# A minibinder on the beta chain of serine dehydratase

The surface covered by this 76-residue minibinder lay on a bacterial serine dehydratase beta chain. It consisted mostly of strands and loops, with a helical rim, and mixed exposed glycines with hydrophobic and charged side chains. All structures and outcomes here were computed, and none was tested at the bench.

Target sequence: MTSSPFSVSVFDLFKIGIGPSSSHTVGPMIAARQFACYLQASVGLAAVHGVAVELFGSLSATGVGHGTDRAVLLGLAGHEPDRINPEQIAPAIAQIRSSGTLALLGTHTVPFIEKEHLLFRRKSLPLHPNGMCFHAVNAQGEEIATREYYSVGGGFVIDATGERVLNLAAGADADAETAC

Starting binder: SHVDAVVNLLKDPVRKGDMSAEDFALVLRAMLKSGEITLEQAIEILEKALKLGLMTREQFEKFREEVIKQDKELNQ

Folding the sequences together gives this model.
Amino acid sequence: MTSSPFSVSVFDLFKIGIGPSSSHTVGPMIAARQFACYLQASVGLAAVHGVAVELFGSLSATGVGHGTDRAVLLGLAGHEPDRINPEQIAPAIAQIRSSGTLALLGTHTVPFIEKEHLLFRRKSLPLHPNGMCFHAVNAQGEEIATREYYSVGGGFVIDATGERVLNLAAGADADAETAC
Amino acid sequence: SHVDAVVNLLKDPVRKGDMSAEDFALVLRAMLKSGEITLEQAIEILEKALKLGLMTREQFEKFREEVIKQDKELNQ
């Protein structure tokens, strides 16, 4: 572990200007990165030709004002809340938005047009108001992966089964599949 | 201790309003389900949270019952 089992506080992200709360920034970034790692470990990134994200409940209603949109982009691109260089945030976001592409984990480029691939739903998912659903498609547009996550605050993320997503504080050596 | 490490991670988010007491309890149940903590540890974490003023006595009793119930379900 780089500093502790749950290293790097949410306060570091407040200092670097991603957003005012960990439930709307740190958690969504961790969830987005976890999805990209899941894709790499399961179907393989080469099989992925597109991704989409649905935000629900409180994340949908207030997420843009809190930076959830930026957090999701950064997480899919492989950035970690405790390791991201603050000076890289604005350029990374601008590059994704201007190109209409996103490099999953920094290595595998897919189309990503926010109006088409980052969607806001009025309903809530079952476990918590800060719900998210991630999707990946193949070259034919068929869904090949989907995962639900909940950002419960304090940088903690749970999945649809109610289990904590481990190794979320980055650099931890708890699970090779989740640490990718 | 591991109990103290978990309490230390969760207390500031709760005090600052980033997490409710209910969110705190949800995280504990998730940790119990994932095997990160035992039932005894979950109860001890709740006892420490009560002493630190992170929840009311009424909330503590509710959350304690919830972790016990979940643990029984996981062991069946």
């Amino acid at each position: 572990m780089t500093s502790s089992p749950f290293s790097v506080s949410v306060f570091d992200l407040f200092k670097i200007g991603i957003g005012p709360s960990s439930s709307h920034t740190v958690g969504p970034m961790i969830a987005a990165r976890q999805f990209a790692c899941y894709l790499q470990a399961s179907v393989g990134l080469a099989a992925v030709h597109g991704v989409a994200v649905e935000l629900f409940g409180s994340l949908s209603a207030t997420g843009v004002g809190h930076g959830t949109d930026r957090a999701v982009l950064l997480g899919l691109a492989g950035h970690e809340p405790d390791r991201i260089n603050p000076e890289q945030i604005a350029p990374a976001i601008a590059q994704i938005r201007s190109s209409g592409t996103l490099a999953l984990l920094g290595t595998h480029t897919v189309p990503f047009i926010e109006k088409e691939h980052l969607l806001f739903r009025r309903k809530s998912l079952p476990l918590h108001p800060n719900g998210m659903c991630f999707h990946a498609v193949n070259a034919q547009g068929e869904e090949i992966a989907t995962r639900e996550y909940y950002s419960v605050g304090g940088g903690f993320v749970i999945d649809a089964t109610g289990e904590r997503v481990l190794n979320l504080a980055a650099g931890a050596d708890a699970d090779a599949e989740t640490a990718c | 201790s591991h109990v103290d490490a978990v309490v230390n991670l969760l207390k500031d988010p709760v005090r600052k309003g980033d997490m409710s007491a209910e969110d705190f309890a949800l995280v504990l149940r998730a940790m119990l389900k994932s095997g990160e903590i035992t039932l005894e540890q979950a109860i001890e974490i709740l006892e420490k949270a009560l002493k630190l003023g992170l929840m009311t006595r009424e909330q503590f009793e509710k959350f304690r019952e919830e972790v016990i119930k979940q643990d029984k379900e996981l062991n069946q």

The binder presented its first two helices and their adjoining loops to the target. Each trial mutated the reference, meaning the best binder so far, and was judged against it.

## The helices and their adjoining loops

Trial 1 changed V to E at position 6 and A to M at position 30, and the interaction was predicted to be badly undermined. V6, in the first helix, had made no steady contact, while A30, in the second, lay against target R164. No reliable pose emerged. Methionine may have crowded that spot, but the new charge could also have mattered.

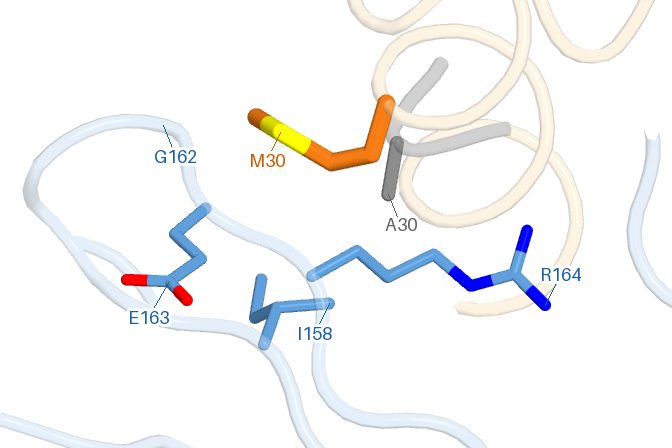
A to M at position 30 near target I158, E163 and R164, with the old side chain gray, the new one orange and the target blue. In every panel, a dashed line is a polar contact in that particular model; the text goes by what most predictions agree on, which may be fewer bonds.

Were the binder to take on D to A at position 23, as in trial 2, the predicted result would be a loss of binding. This second-helix aspartate had hydrogen-bonded to target H128, whereas alanine merely rested against target V152. Binder L26 also lost H128 and binder V27 lost V152, suggesting that the bond had helped seat the helix.

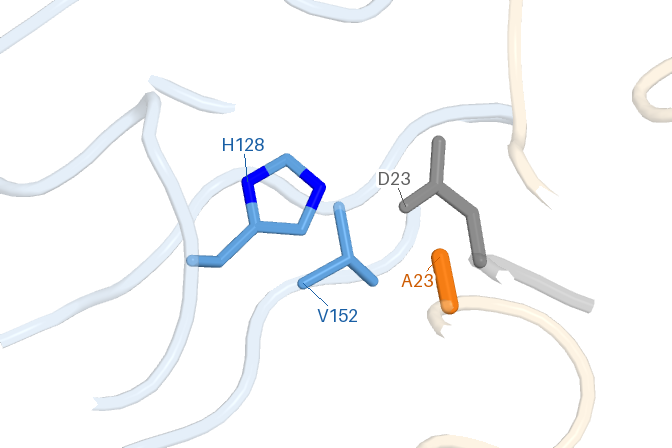
D to A at position 23, with target H128 and V152.

My read on trial 3, P to T at position 13 with M to I at position 31, was a probable loss in affinity. Threonine kept proline's first-helix contact with target G154. In the second helix, isoleucine exchanged methionine's contacts with target F156 and R164 for one with target F6. The branched side chain may have fitted poorly, though losing the rigid proline was not tested separately.

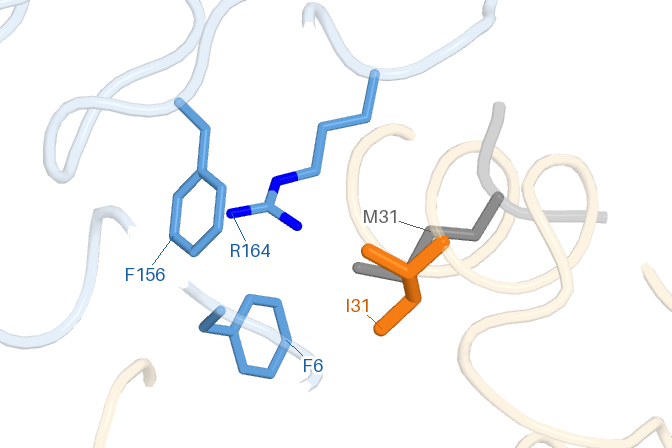
M to I at position 31, with target F6, F156 and R164.

One would expect the trial 4 variant, L to F at position 26 with E to D at position 36, to bind far more weakly. L26, in the second helix, had nestled against target H128 and I158, and E36, in the following loop, had formed a salt bridge with target R164. The variant could not be placed with confidence. A bulkier ring or a shorter acid could each have spoiled the fit.

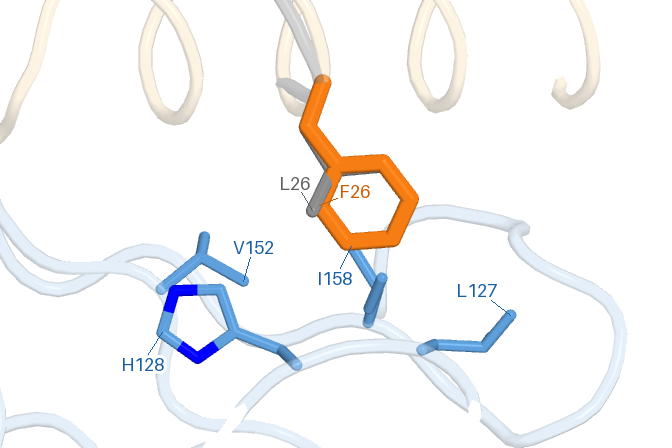
L to F at position 26, overlaid on the reference pose, with target L127, H128, V152 and I158.

With D to T at position 18 and K to Y at position 33, trial 5 was predicted to weaken the interaction severely. D18, in the loop between the helices, had hydrogen-bonded to target S22 and the G154 backbone. K33, in the second helix, had bonded to the target's T161 backbone and touched E163. With no trustworthy pose, I could not tell which mutation cost more.

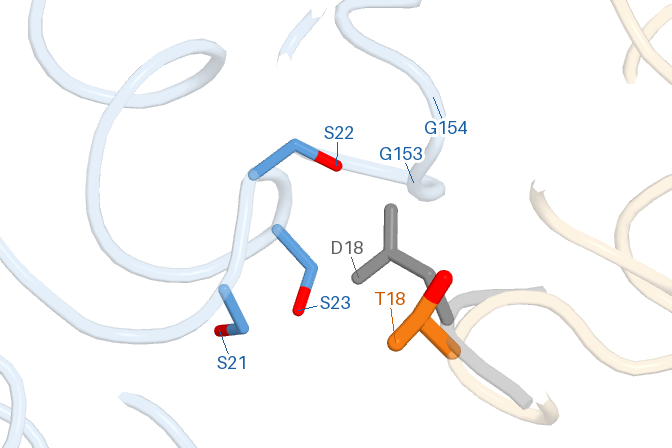
D to T at position 18, overlaid on the reference pose, with target S21, S22, S23, G153 and G154.

## The second helix and the target's I158 to V165 stretch

Trial 6 introduced S to Y at position 34, and the predicted result was an improvement in binding. Serine, at the end of the second helix, had no steady partner, but tyrosine reached target I158, E163 and R164. Its ring plausibly covered the isoleucine and the aliphatic stems of the charged residues. The pose shifted, bringing binder M19, A30 and M31 against target F156, I158 and V165, respectively. Binder D18 lost its hydrogen bonds, and M31 left target R164. This became the reference.

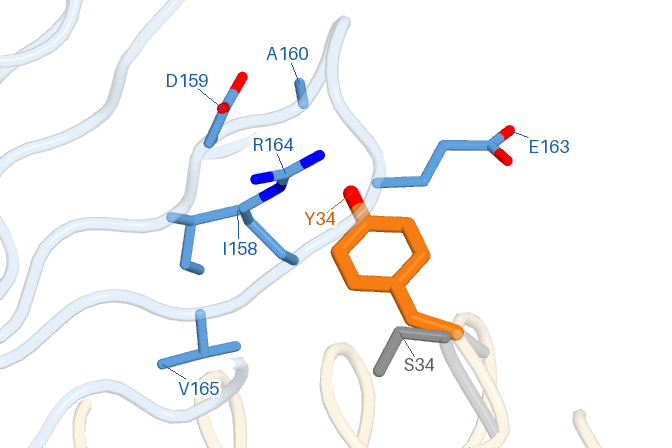
S to Y at position 34, with the old binder overlaid on the new pose, near target I158, E163, R164 and V165.

In trial 7, L to E at position 26 with E to D at position 36 probably meant a large loss in affinity. Binder L26 had still contacted target H128 and I158, while binder E36 now bonded to the target's V165 backbone. No convincing pose remained. A charge beside I158 seemed unfavorable, but the shortened acid, shared with trial 4, might have explained both results.

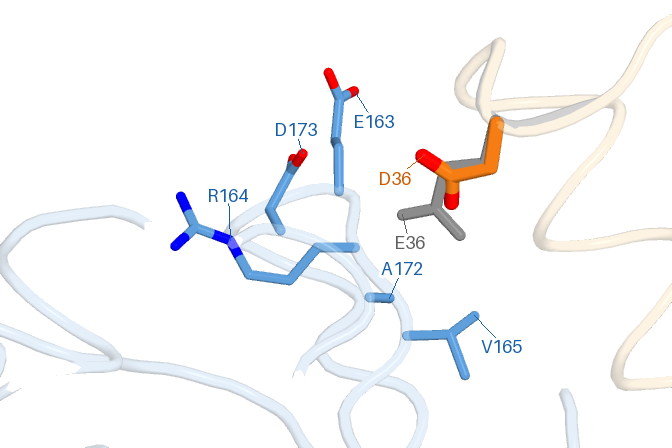
E to D at position 36, overlaid on the reference pose, with target E163, R164 and V165.

The trial 8 variant, V to M at position 27, was expected to bind much more weakly than the reference. Valine had sat against target V152 from the middle of the second helix, and methionine left the pose uncertain. Since both are hydrophobic, I suspected a lack of room for the longer chain.

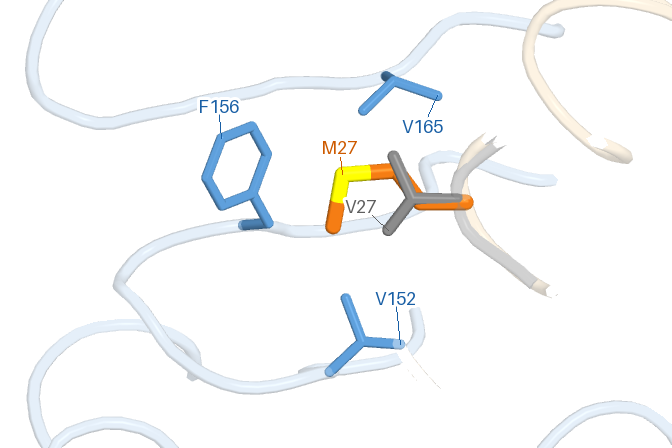
V to M at position 27, overlaid on the reference pose, with target V152, F156 and V165.

Owing to D to E at position 18 and Y to K at position 34, the modelled interaction in trial 9 was greatly undermined. Glutamate hydrogen-bonded to target S22, which aspartate had only grazed. Lysine formed a salt bridge with target E163 but gave up tyrosine's contacts with I158 and R164. The pose moved, and binder M31 and E36 both lost target V165. The new polar bonds apparently could not make up for the lost packing.

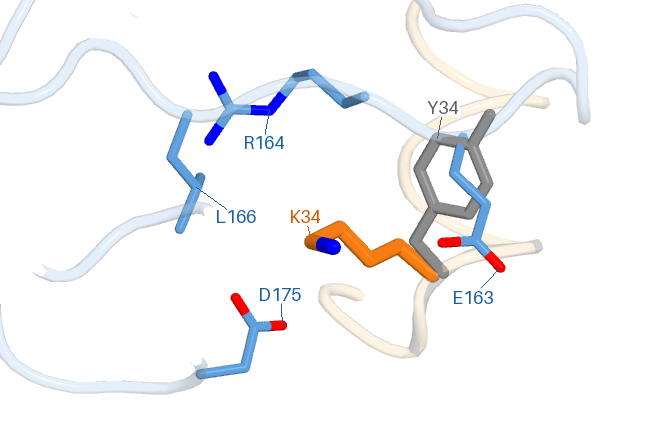
Y to K at position 34, with the old binder overlaid on the new pose, near target E163 and R164.

## Around the target's F156

Were the binder to adopt trial 10's L to H at position 10 and M to A at position 31, a large loss of binding would be predicted. L10, in the first helix, had leaned on target F156, and M31 on target V165. Both mutations reduced hydrophobic character, and the resulting pose was too uncertain to separate their effects.

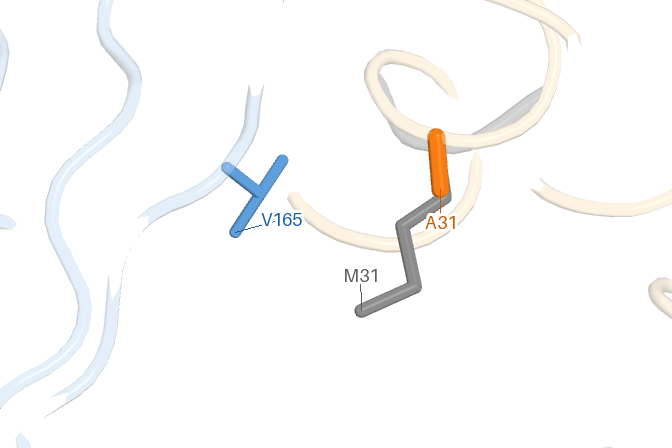
M to A at position 31, overlaid on the reference pose, with target V165.

I read trial 11, L to I at position 9 with L to A at position 10, as a probable gain in affinity. In the first helix, I9 settled against target F156 and A169, which leucine had only brushed, while A10 scarcely reached F156. Binder M31 regained F156, and binder M19 lost target G154. Less bulk at position 10 may have let its neighbors close around the ring. Both mutations were carried forward.

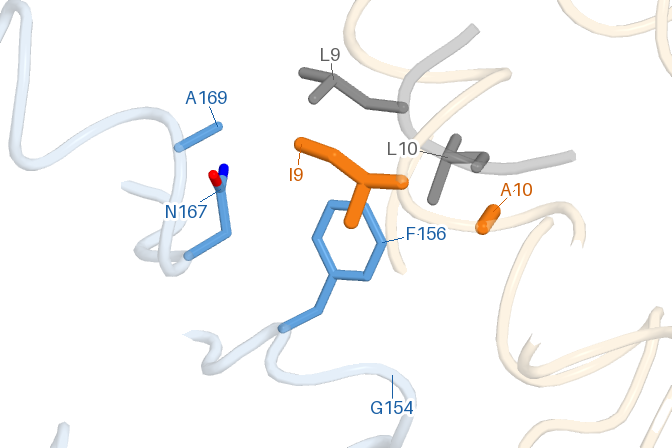
L to I at position 9 and L to A at position 10, with target G154, F156, N167 and A169.

One would expect the trial 12 variant, I to L at position 9 with M to L at position 19, to bind more tightly. The restored L9 contacted target F156 and N167, and binder A10 now met F156 too. In the loop, L19 kept methionine's partners, target G153 and F156. Leucine's lower flexibility may have helped, though neither mutation was isolated. This became the reference.

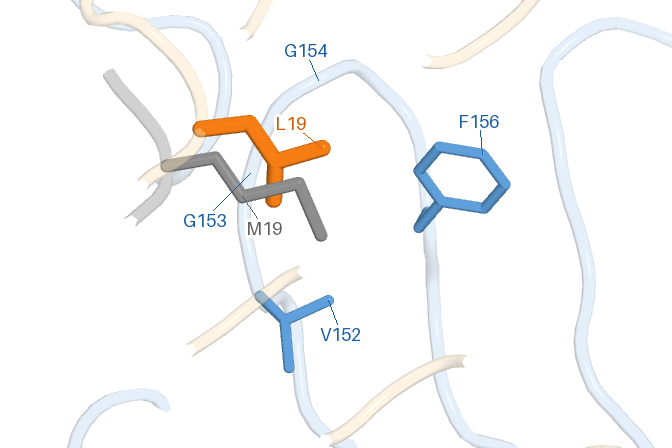
M to L at position 19, with target V152, G153, G154 and F156.

## The second helix and neighboring contacts

Due to Y to R at position 34, the interaction in trial 13 was predicted to suffer greatly. Tyrosine had by then spanned target I158, E163, R164 and V165, and arginine yielded no dependable pose. It probably lacked the ring's broad nonpolar face, and it would have brought positive charge near target R164.

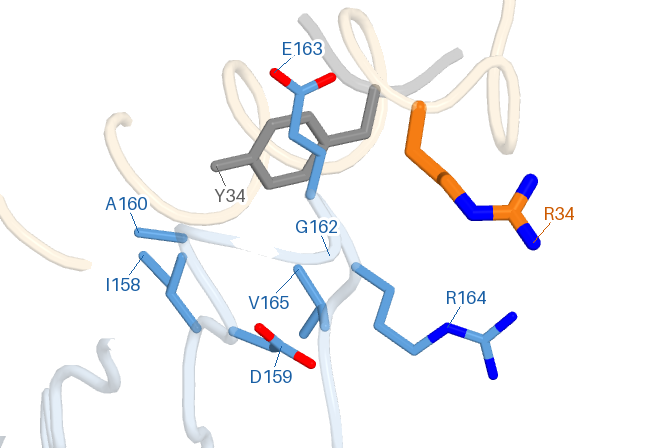
Y to R at position 34, with target I158, E163, R164 and V165.

Trial 14 made V to I at position 27, for a predicted loss of binding. Isoleucine retained valine's contacts with target V152 and F156, but binder M31 lost F156. As with methionine in trial 8, extra bulk seemed hard to accommodate here.

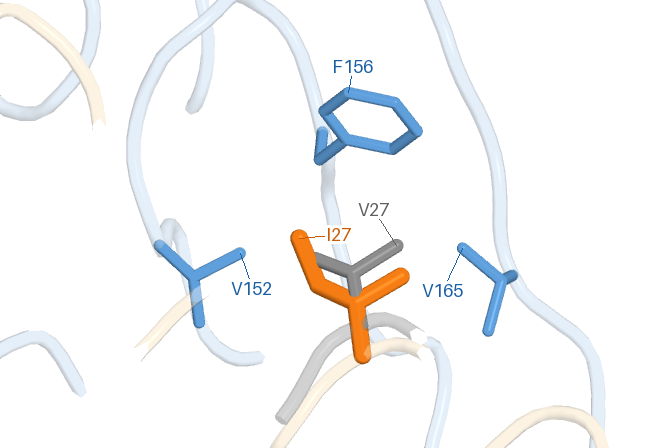
V to I at position 27, with target V152, F156 and V165.

My read on trial 15, L to V at position 19 with Y to A at position 34, was that affinity probably fell sharply. These mutations shortened the loop side chain lying over target G153 and F156 and removed the ring over target I158 and E163 to V165. No credible pose was found, perhaps because both patches were thinned at once.

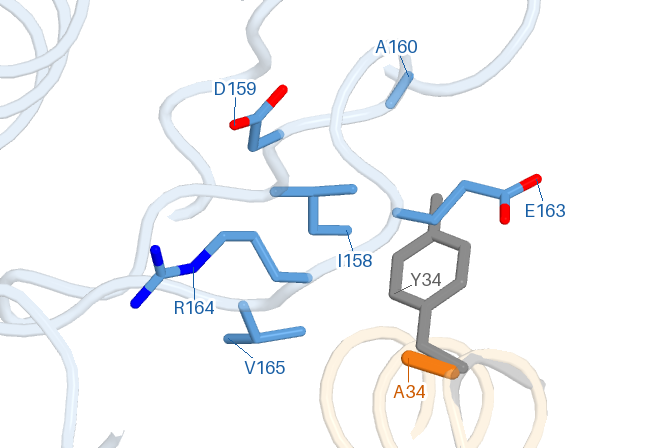
Y to A at position 34, overlaid on the reference pose, with target I158, E163, R164 and V165.

Trial 16, L to M at position 26 with Y to R at position 34, was expected to give far weaker binding. Binder L26 had fitted against target L127, H128 and I158, and the variant had no well-defined pose. Arginine alone had done similar damage in trial 13, so this said little about methionine.

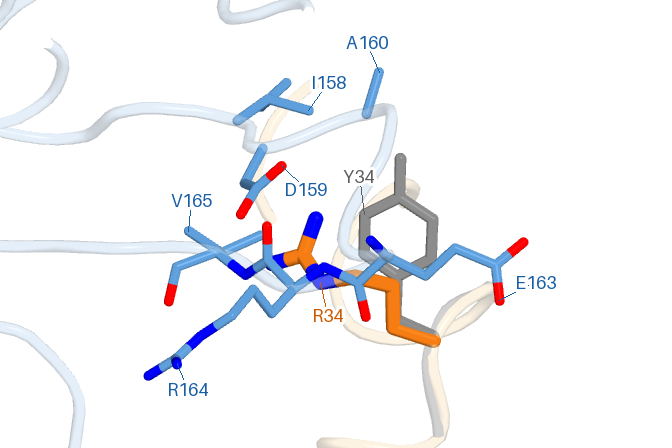
Y to R at position 34, overlaid on the reference pose, with target I158, E163, R164 and V165.

With A to S at position 10 and Y to A at position 34, the modelled interaction in trial 17 was undermined. Serine loosened the contact with target F156, A34 only skimmed target E163 and R164, and binder V27 lost target V152. The drop was smaller than in trial 15, hinting that valine at position 19 had added to that loss.

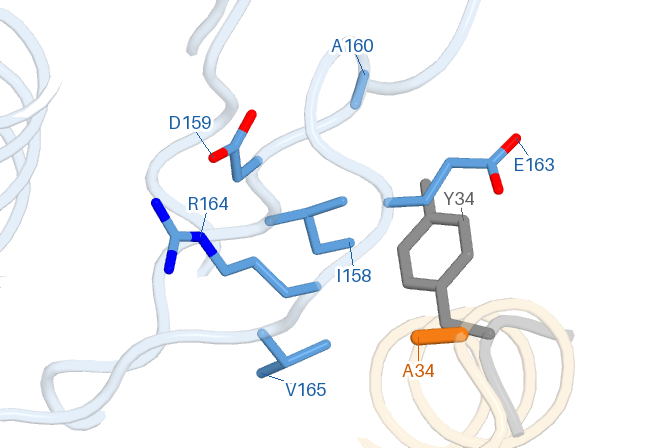
Y to A at position 34, with target I158, E163, R164 and V165.

## What this surface asks of a binder

The best design was that of trial 12, predicted to bind far better than the start and with a confidently modelled interface. It carried L to A at position 10, M to L at position 19 and S to Y at position 34.

Final binder: SHVDAVVNLAKDPVRKGDLSAEDFALVLRAMLKYGEITLEQAIEILEKALKLGLMTREQFEKFREEVIKQDKELNQ

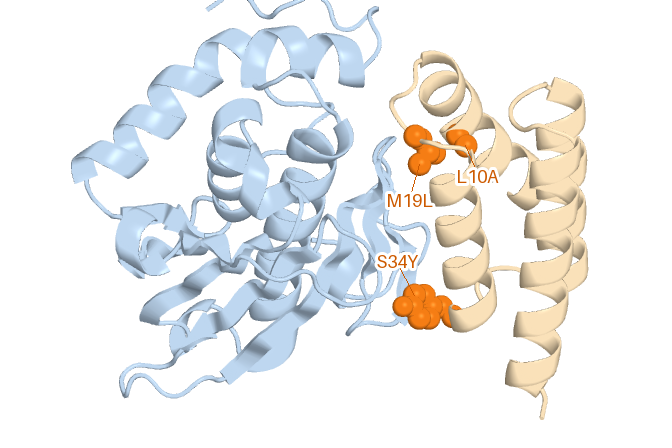
The final complex, with the target pale blue, the binder pale orange and side chains that differ from the start as orange spheres.

The predictions favored a close hydrophobic fit around target F156, supplied by binder L9, A10, L19, V27 and M31. Single mutations gave the firmest guidance: tyrosine at position 34 to cover target I158 and E163 to V165, compact valine at position 27 against target V152, and aspartate at position 23 to bond with target H128. Paired mutations more tentatively supported keeping binder P13 by target G154, L26 and a small A30 against target I158, and E36 within reach of the target's V165 backbone. The predictions argued against enlarging position 27, removing the hydrogen bond at position 23, or trading the ring at position 34 for a small or positively charged side chain, even one that gained a salt bridge.